# Fitting a nanobody to riboflavin kinase

This site asks a binder to do two kinds of chemistry at once. Hydrophobic side chains from helices and strands offer a surface to bury, but around them lie charged residues and exposed loop backbone, which are costly to cover without a polar partner. The target is riboflavin kinase from Aspergillus fumigatus, and the binder is a 123-residue nanobody. The structures and binding effects here, however plausible, come from computation and have not been measured.

Target sequence: MRPDGPRDPVAGPDSGPEPPYPVRLSGPVIKGFGRGSKELGIPTANIPAEGLEEYPDLQVGVYYGVVALDPAKFQYQEGQGSTSTSSTGGAEAAVLPAVLSIGYNPFYKNKTKSIEIHIMPPLSSPSPTADGAGEVKFHKLPDFYGTQLKLLILGYIRPEYDYVSLEALIEDIRVDCEVARKSLQRPAYACYIDGDEKECSDVVREQRRWLVTF

Starting nanobody: QVQLVESGGGLVQAGGSLRLSCAASGSGFLIIEMGWYRQAPGKERELVAAITAFGDTNYADSVKGRFTISRDNAKNTVYLQMNSLKPEDTAVYYCNFLVPPRRASFLGGADYWGKGTPVTVSS

Predicted complex (target, then binder):
Amino acid sequence: MRPDGPRDPVAGPDSGPEPPYPVRLSGPVIKGFGRGSKELGIPTANIPAEGLEEYPDLQVGVYYGVVALDPAKFQYQEGQGSTSTSSTGGAEAAVLPAVLSIGYNPFYKNKTKSIEIHIMPPLSSPSPTADGAGEVKFHKLPDFYGTQLKLLILGYIRPEYDYVSLEALIEDIRVDCEVARKSLQRPAYACYIDGDEKECSDVVREQRRWLVTF
Amino acid sequence: QVQLVESGGGLVQAGGSLRLSCAASGSGFLIIEMGWYRQAPGKERELVAAITAFGDTNYADSVKGRFTISRDNAKNTVYLQMNSLKPEDTAVYYCNFLVPPRRASFLGGADYWGKGTPVTVSS
Repeated sequence: MRPDGPRDPVAGPDSGPEPPYPVRLSGPVIKGFGRGSKELGIPTANIPAEGLEEYPDLQVGVYYGVVALDPAKFQYQEGQGSTSTSSTGGAEAAVLPAVLSIGYNPFYKNKTKSIEIHIMPPLSSPSPTADGAGEVKFHKLPDFYGTQLKLLILGYIRPEYDYVSLEALIEDIRVDCEVARKSLQRPAYACYIDGDEKECSDVVREQRRWLVTF
Repeated sequence: QVQLVESGGGLVQAGGSLRLSCAASGSGFLIIEMGWYRQAPGKERELVAAITAFGDTNYADSVKGRFTISRDNAKNTVYLQMNSLKPEDTAVYYCNFLVPPRRASFLGGADYWGKGTPVTVSS
């Protein structure tokens, strides 16, 4: 049942991810189940869920973390309503904040899990989902099916709910994005995205190295 | 679980009008988007018009200004008013509802399709 009260502004401990986090997942971006509305859609990158077999205690629900896409196939372009596939040039992978859903695939009779990832703009950019921003907007990227994606899950935000209105679902997703961004801005998490390497622990530097190596 | 029932198709002369409707049977579901697609013989199914839960619309270029989509959320029903019909509009028209999973976290969902209603526009 969906709680009535205000949502916590951050998720997970301030001191950094604790087991099982960070969780490493990777794979090619694939088409998810169904389609989203062109006008209401929250663009997601789906990846194969077989890596979840190593984490049987991870519950279904909404999580936050960081992603990288193979720079040979995709290059992020700041502050735009469009991105383009760039030619290969040895560019390093950009690390972007993400909110994701681990759930069950509605197209199969068995309990096959799914991973749906919404990629957000860099933390230095204005948030399109900020409180009081007026009409709810979500960051949009062009389709990049087949591109390799790497994901570090850093914390759990909330379970799935039975929603009685579409407005309530959209608002919770907006809040999830803000919780993810605020959670990632804490010092122990920020190193995963934009940390000064000399101030980041060896553990975080190793996780970032894995994240950006394709 | 979700069944879609179209009505309003038929034979009409060029320049005429038809109003299609499609209602969902069943209860306890949200509908992200409602829409109309069409498929003429030998062609792929194409989007005609779509409308979101908040009233935003999208039309194929070939029908802009002639067709109007609307929805009635209380009845889980979508309508397509088709005016100034042309022989090129001859097709089977399918309604489509985009429905999220029962327990949801994101706006992804499954498409549900009607069985189709034929529209023939004679010259």

Numbering runs sequentially along each chain, not by an antibody scheme. All changes are in the binder, and each trial is compared with the parent, the best design so far. Positions 30 and 33 lie in CDR1, 53 in CDR2, and 96 through 112 in CDR3.

## Trial 1: P100V

Binder P100 has no steady contact with the target. The predicted verdict on P100V is a large gain, and the variant becomes the parent.

V100 rests against target L169, and binder R102 gains a backbone hydrogen bond to target Y163. Replacing proline frees the backbone as well as changing the side chain, so the benefit may come partly from letting CDR3 settle differently.

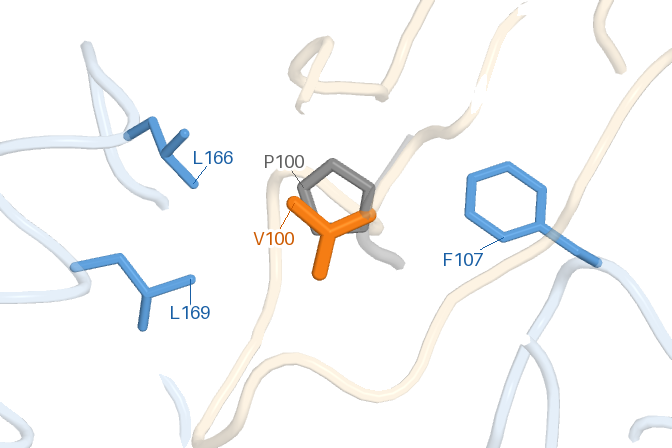
P100V near target F107, L166 and L169, with the old side chain gray, the new one orange and target residues blue. In every panel, a dashed line is a polar contact in that particular model; the discussion ignores those that don't recur across predictions.

## Trial 2: A53V, L107F, G108K

A53 grazes target L166, L107 lies against target S37, L40, I42, L169 and I173, and G108 brushes target F33, N105 and E116. Together, the changes seem neutral for predicted binding, so the parent stays.

V53 packs against target L166, and binder F107 occupies much the same patch as leucine. K108 forms a salt bridge with target E116 and a hydrogen bond to target S101, while binder S105 loses its bond to that serine. Gains and losses may cancel.

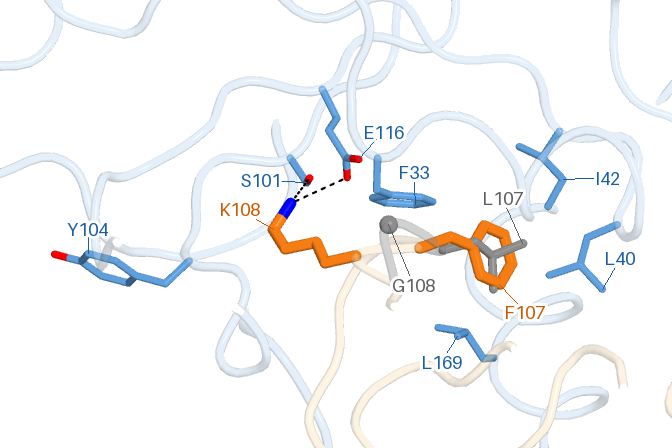
L107F and G108K among target F33, L40, I42, S101, Y104, E116 and L169.

## Trial 3: S105L

S105 hydrogen-bonds to target S101, touches target E160, and bonds through its backbone to target R158. S105L against the parent is a predicted tie, and is not kept.

Leucine gives up the hydroxyl but packs against target G61, V62 and S101. The backbone bond survives, suggesting that it matters more than the side chain.

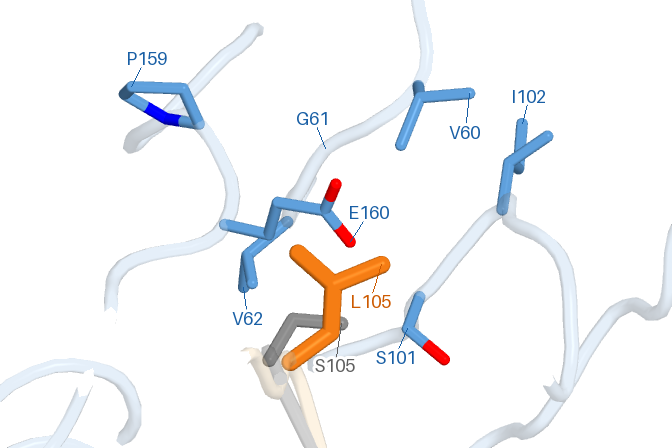
S105L beside target G61, V62, S101 and E160.

## Trial 4: N96E, S105E, D111Q

N96 hydrogen-bonds to target R35, D111 forms a salt bridge with it, and S105 bonds to target S101 and R158. With these changes, modelled binding appears unaffected, and the parent stands.

E96 now supplies the salt bridge that Q111 cannot, so R35 may simply have swapped acidic partners. E105 sits near the like charge of target E160 but keeps the backbone bond to R158.

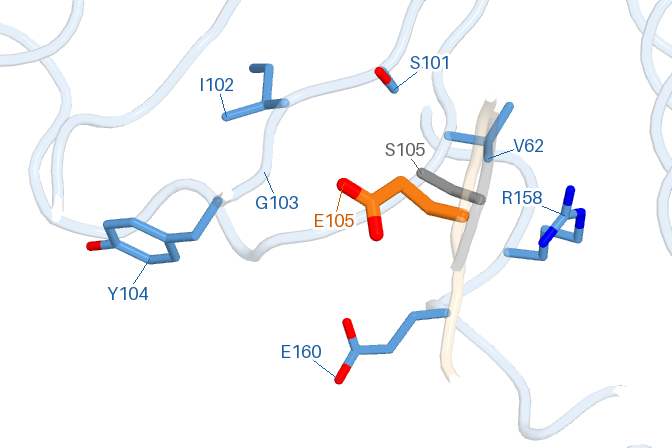
S105E near target S101, R158 and E160.

## Trial 5: S105Y, F106L, D111E

S105 and D111 make the same polar contacts, while F106 fills a pocket lined by target T44, V99, L100, S101, E116, H118 and I173. The computed verdict is neutral, and nothing carries forward.

E111 preserves the salt bridge to target R35. L106 reaches less of the pocket, while Y105 spreads over more surface and hydrogen-bonds to target E160. Either leucine is adequate or tyrosine compensates for it.

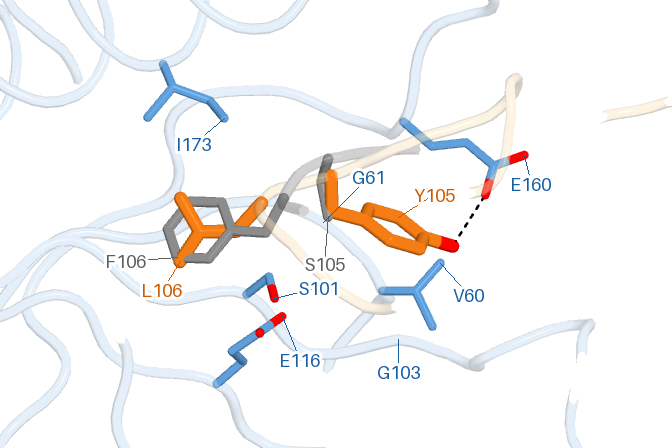
S105Y and F106L with target G61, S101, E116, E160 and I173.

## Trial 6: L98D, R102I, F106V

L98 lies along target R35, G36 and E39, R102 hydrogen-bonds to the backbone of target Y163, and F106 occupies its pocket. This set is predicted to hurt binding badly and is discarded.

V106 only grazes target L169 and I173. D98 retains contact with R35 alone, and I102 keeps only its backbone bond to Y163. The emptied pocket is a likely cause, though no change is tested alone.

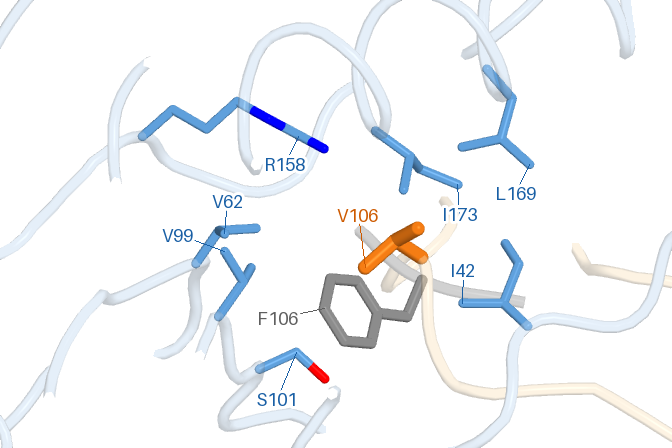
F106V amid target V62, V99, S101, L169 and I173.

## Trial 7: L30Y, L107F, Y112N

L30 touches target S165, L107 covers the patch around target L40 and L169, and Y112 leans on target F107. In predicted binding, the advantage goes to the parent.

Y30 adds hydrogen bonds to the backbone of target residues 163 to 165, but N112 has no steady contact, and binder F107 loses target S37, L40 and L169. The ring may fit this patch less well than a branched chain, although it was tolerated in trial 2.

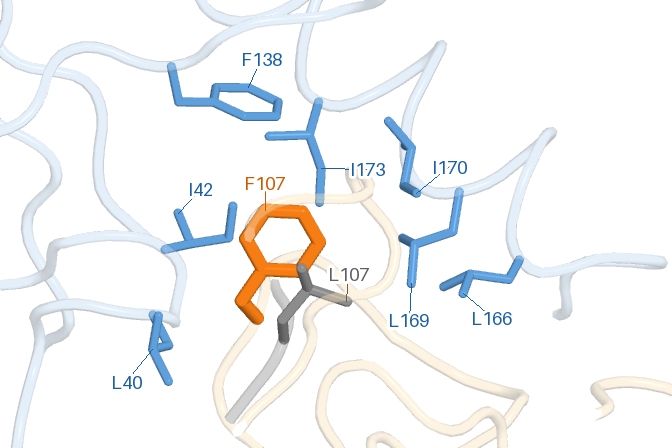
L107F near target L40, I42, L169, I170 and I173.

## Trial 8: E33N, L98W, L107F

E33 forms a salt bridge with target R35 but sits close to the like-charged target E39. L98 touches both, and L107 lies against target L40 and its neighbors. With these changes, computed binding appears diminished, so the parent remains.

N33 trades the salt bridge for a hydrogen bond to E39, and W98 covers target residues 33 to 36. Binder F107 retains only target I42 and I173, again hinting at a poor fit, though the other changes may contribute.

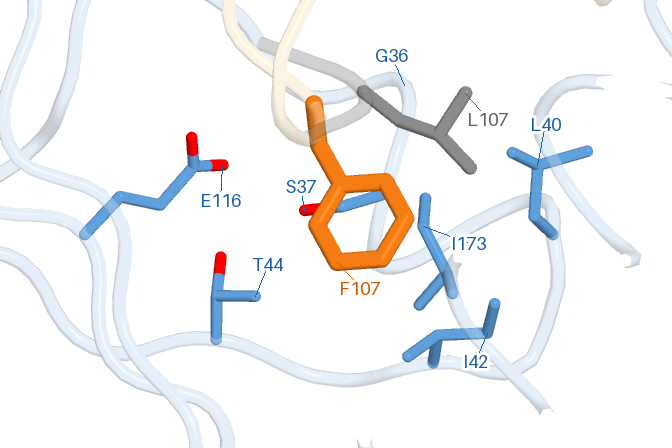
L107F with target S37, L40, I42 and I173.

## Trial 9: E33F, G108K, G109S

E33 lies near target R35 and E39, G108 makes only glancing contacts, and G109 bonds through its backbone to target F33 and N105. The predicted verdict is a gain, and all three changes enter the parent.

K108 packs along target G103, Y104 and N105, bonds to target S101, and pairs with target E116. S109 hydrogen-bonds to the backbone of target R35 and G36. Binder F33 hardly touches the target but removes the repulsion with E39. Each could help; since K108 also appeared in a tie, its company probably matters.

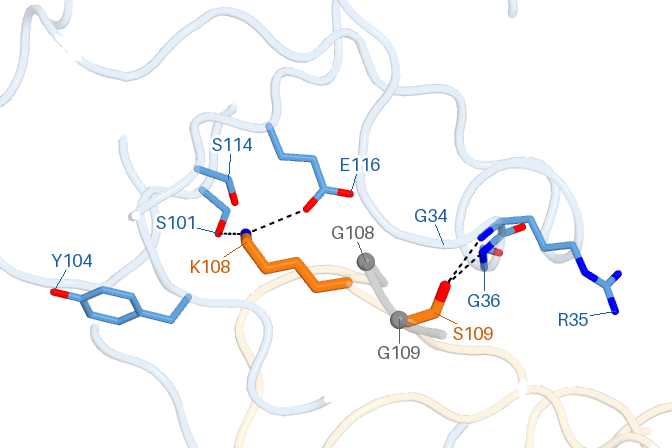
G109S and G108K with target R35, G36, S101, Y104 and E116.

## Trial 10: S105E

S105 still bonds to target S101 and R158. Taken alone, S105E seems neutral for modelled binding, and serine stays.

Glutamate packs against target G61, V62 and S101 and keeps the backbone bond to R158. Tolerance of a like charge beside target E160 suggests an undemanding position.

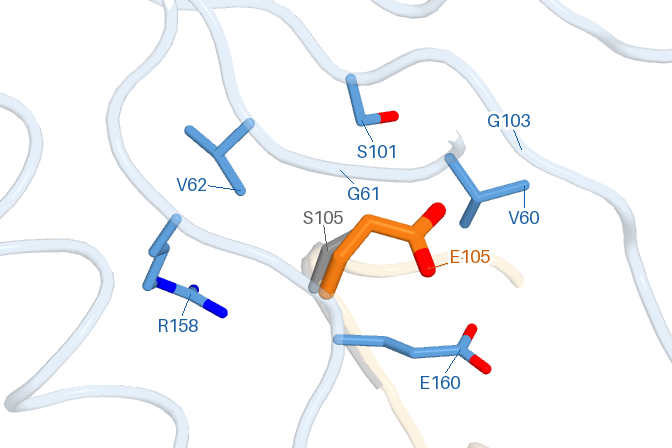
S105E beside target G61, V62, S101, R158 and E160.

## Trial 11: L30F, F33I, Y112D

L30 touches target S165, binder F33 skims target R35 and E39, and Y112 rests on target F107. The comparison of predicted binding strongly favors the parent, which stays.

The variant cannot be placed reliably on the target, so there are no contacts to explain the loss.

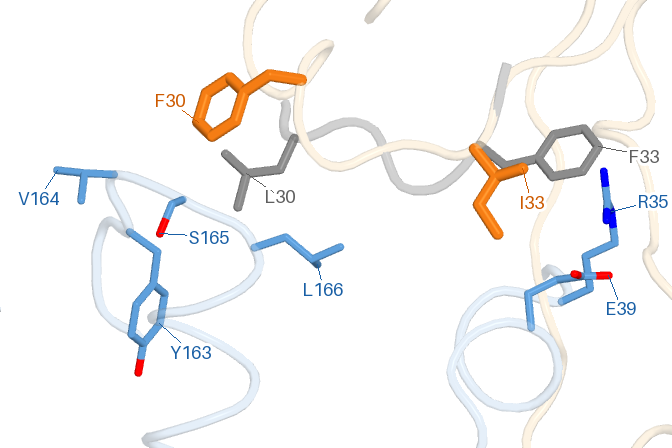
L30F and F33I laid onto the parent's pose, near target R35, E39, Y163 and S165.

## Trial 12: F33L, R103K, L107I

Binder F33 makes little contact, R103 touches target E160 and forms a salt bridge with target D162, and L107 covers its hydrophobic patch. With these changes, predicted binding appears enhanced, and the variant becomes the parent.

I107 keeps target L40, L169 and I173, adds target G36, and gains a backbone hydrogen bond to target S37. K103 lets go of D162, but binder R102 takes over that salt bridge, while L33 remains peripheral. Isoleucine's fit is a plausible but unisolated cause.

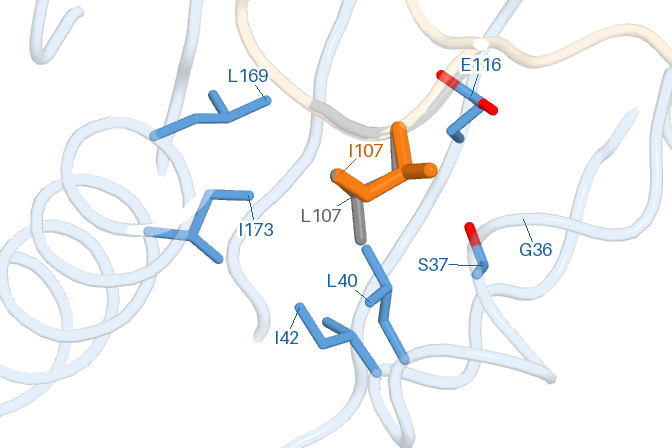
L107I among target G36, S37, L40, L169 and I173.

## Trial 13: N96K, V100L, K108S

N96 bonds to target R35, V100 touches target L169, and K108 spans target S101, N105 and E116. The computed verdict is a loss, and the changes are dropped.

K96 puts a positive charge beside R35. S108 hydrogen-bonds to E116 but loses the salt bridge and much of lysine's packing. Both probably outweigh anything L100 gains by reaching target L166.

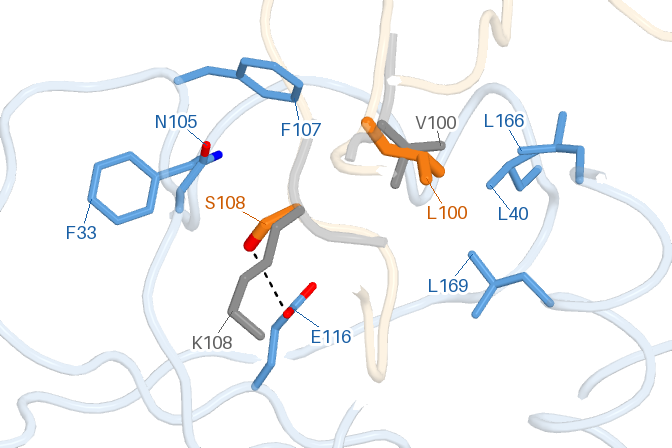
K108S and V100L with target N105, E116, L166 and L169.

## Trial 14: Y112Q

Y112 packs against target F107. Y112Q seems to leave predicted binding unchanged, and tyrosine stays.

Glutamine makes only glancing contact with that ring, so this aromatic pairing appears dispensable. The setback in trial 7 may therefore owe more to its other changes.

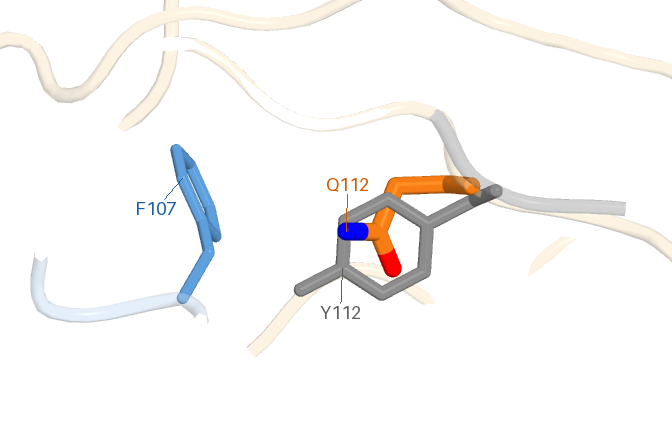
Y112Q beside target F107.

## Trial 15: K103R, K108G, S109G

K103 touches target E160, K108 pairs with target E116, and S109 bonds to the backbone of target R35 and G36. The parent holds a large advantage in modelled binding and is retained.

R103 forms salt bridges with target E160 and D162, yet the glycines offer only backbone bonds, and I107 loses target G36 and L169. The side chains at 108 and 109 probably work together to seat the loop.

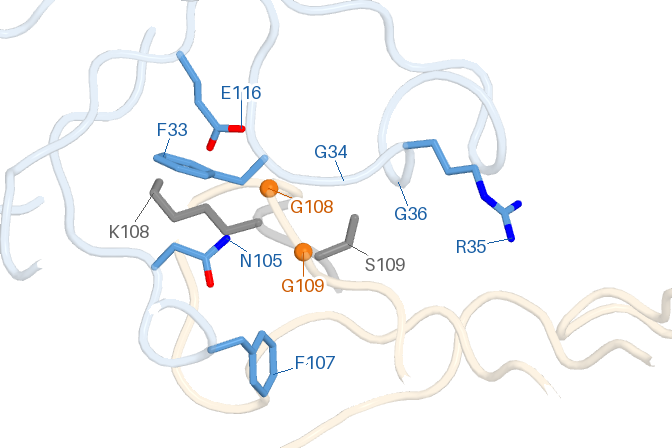
K108G and S109G near target R35, G36, N105 and E116.

## Trial 16: S109L

S109 hydrogen-bonds to the backbone of target R35 and G36. With S109L, predicted binding appears greatly diminished, so serine stays.

Leucine packs against target G36 and S37 but cannot replace those bonds. Because earlier parents managed with glycine here, crowding polar backbone with a bulky hydrophobic group probably adds to the cost.

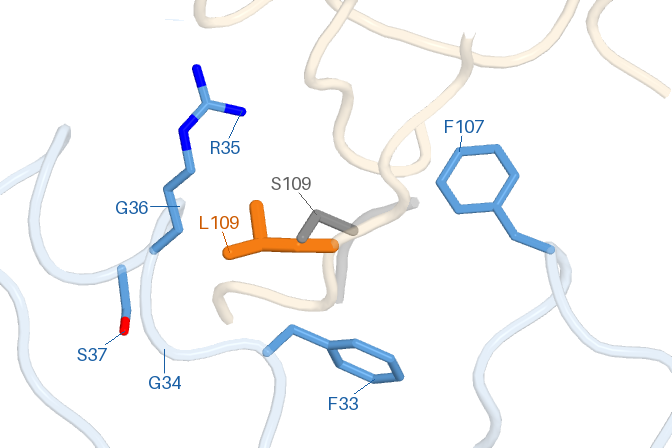
S109L against target R35, G36 and S37.

## The resulting design

The best design comes from trial 12 and carries E33L, P100V, R103K, L107I, G108K and G109S. It is predicted to bind far better than the start, with a confidently modelled interface.

Final nanobody: QVQLVESGGGLVQAGGSLRLSCAASGSGFLIILMGWYRQAPGKERELVAAITAFGDTNYADSVKGRFTISRDNAKNTVYLQMNSLKPEDTAVYYCNFLVVPRKASFIKSADYWGKGTPVTVSS

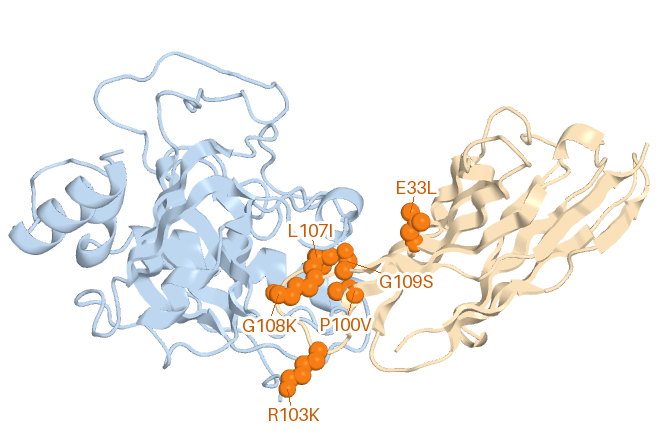
The final complex, with the target pale blue, the binder pale orange and side chains that differ from the start as orange spheres.

## What this target wants

The predictions favor an interface carried by CDR3. They prefer valine to proline at 100, beside target L169, and a large hydrophobic side chain at 106, where phenylalanine fills the pocket around target V99 and I173. At 107 they lean toward a branched aliphatic residue against target L40 and L169. Lysine at 108 suits target E116, and a small hydroxyl at 109 suits the backbone of target R35 and G36, although the evidence for 106, 107 and 108 comes from combined changes.

The favored designs also keep an acidic partner for target R35 and backbone bonds from binder 102, 104 and 105 to target Y163, Y161 and R158. The side chain at 105 can vary widely, and 112 tolerates glutamine. The predictions argue most clearly against leucine at 109, and more tentatively against valine at 106, phenylalanine at 107, a short residue at 108 and a positive charge beside target R35.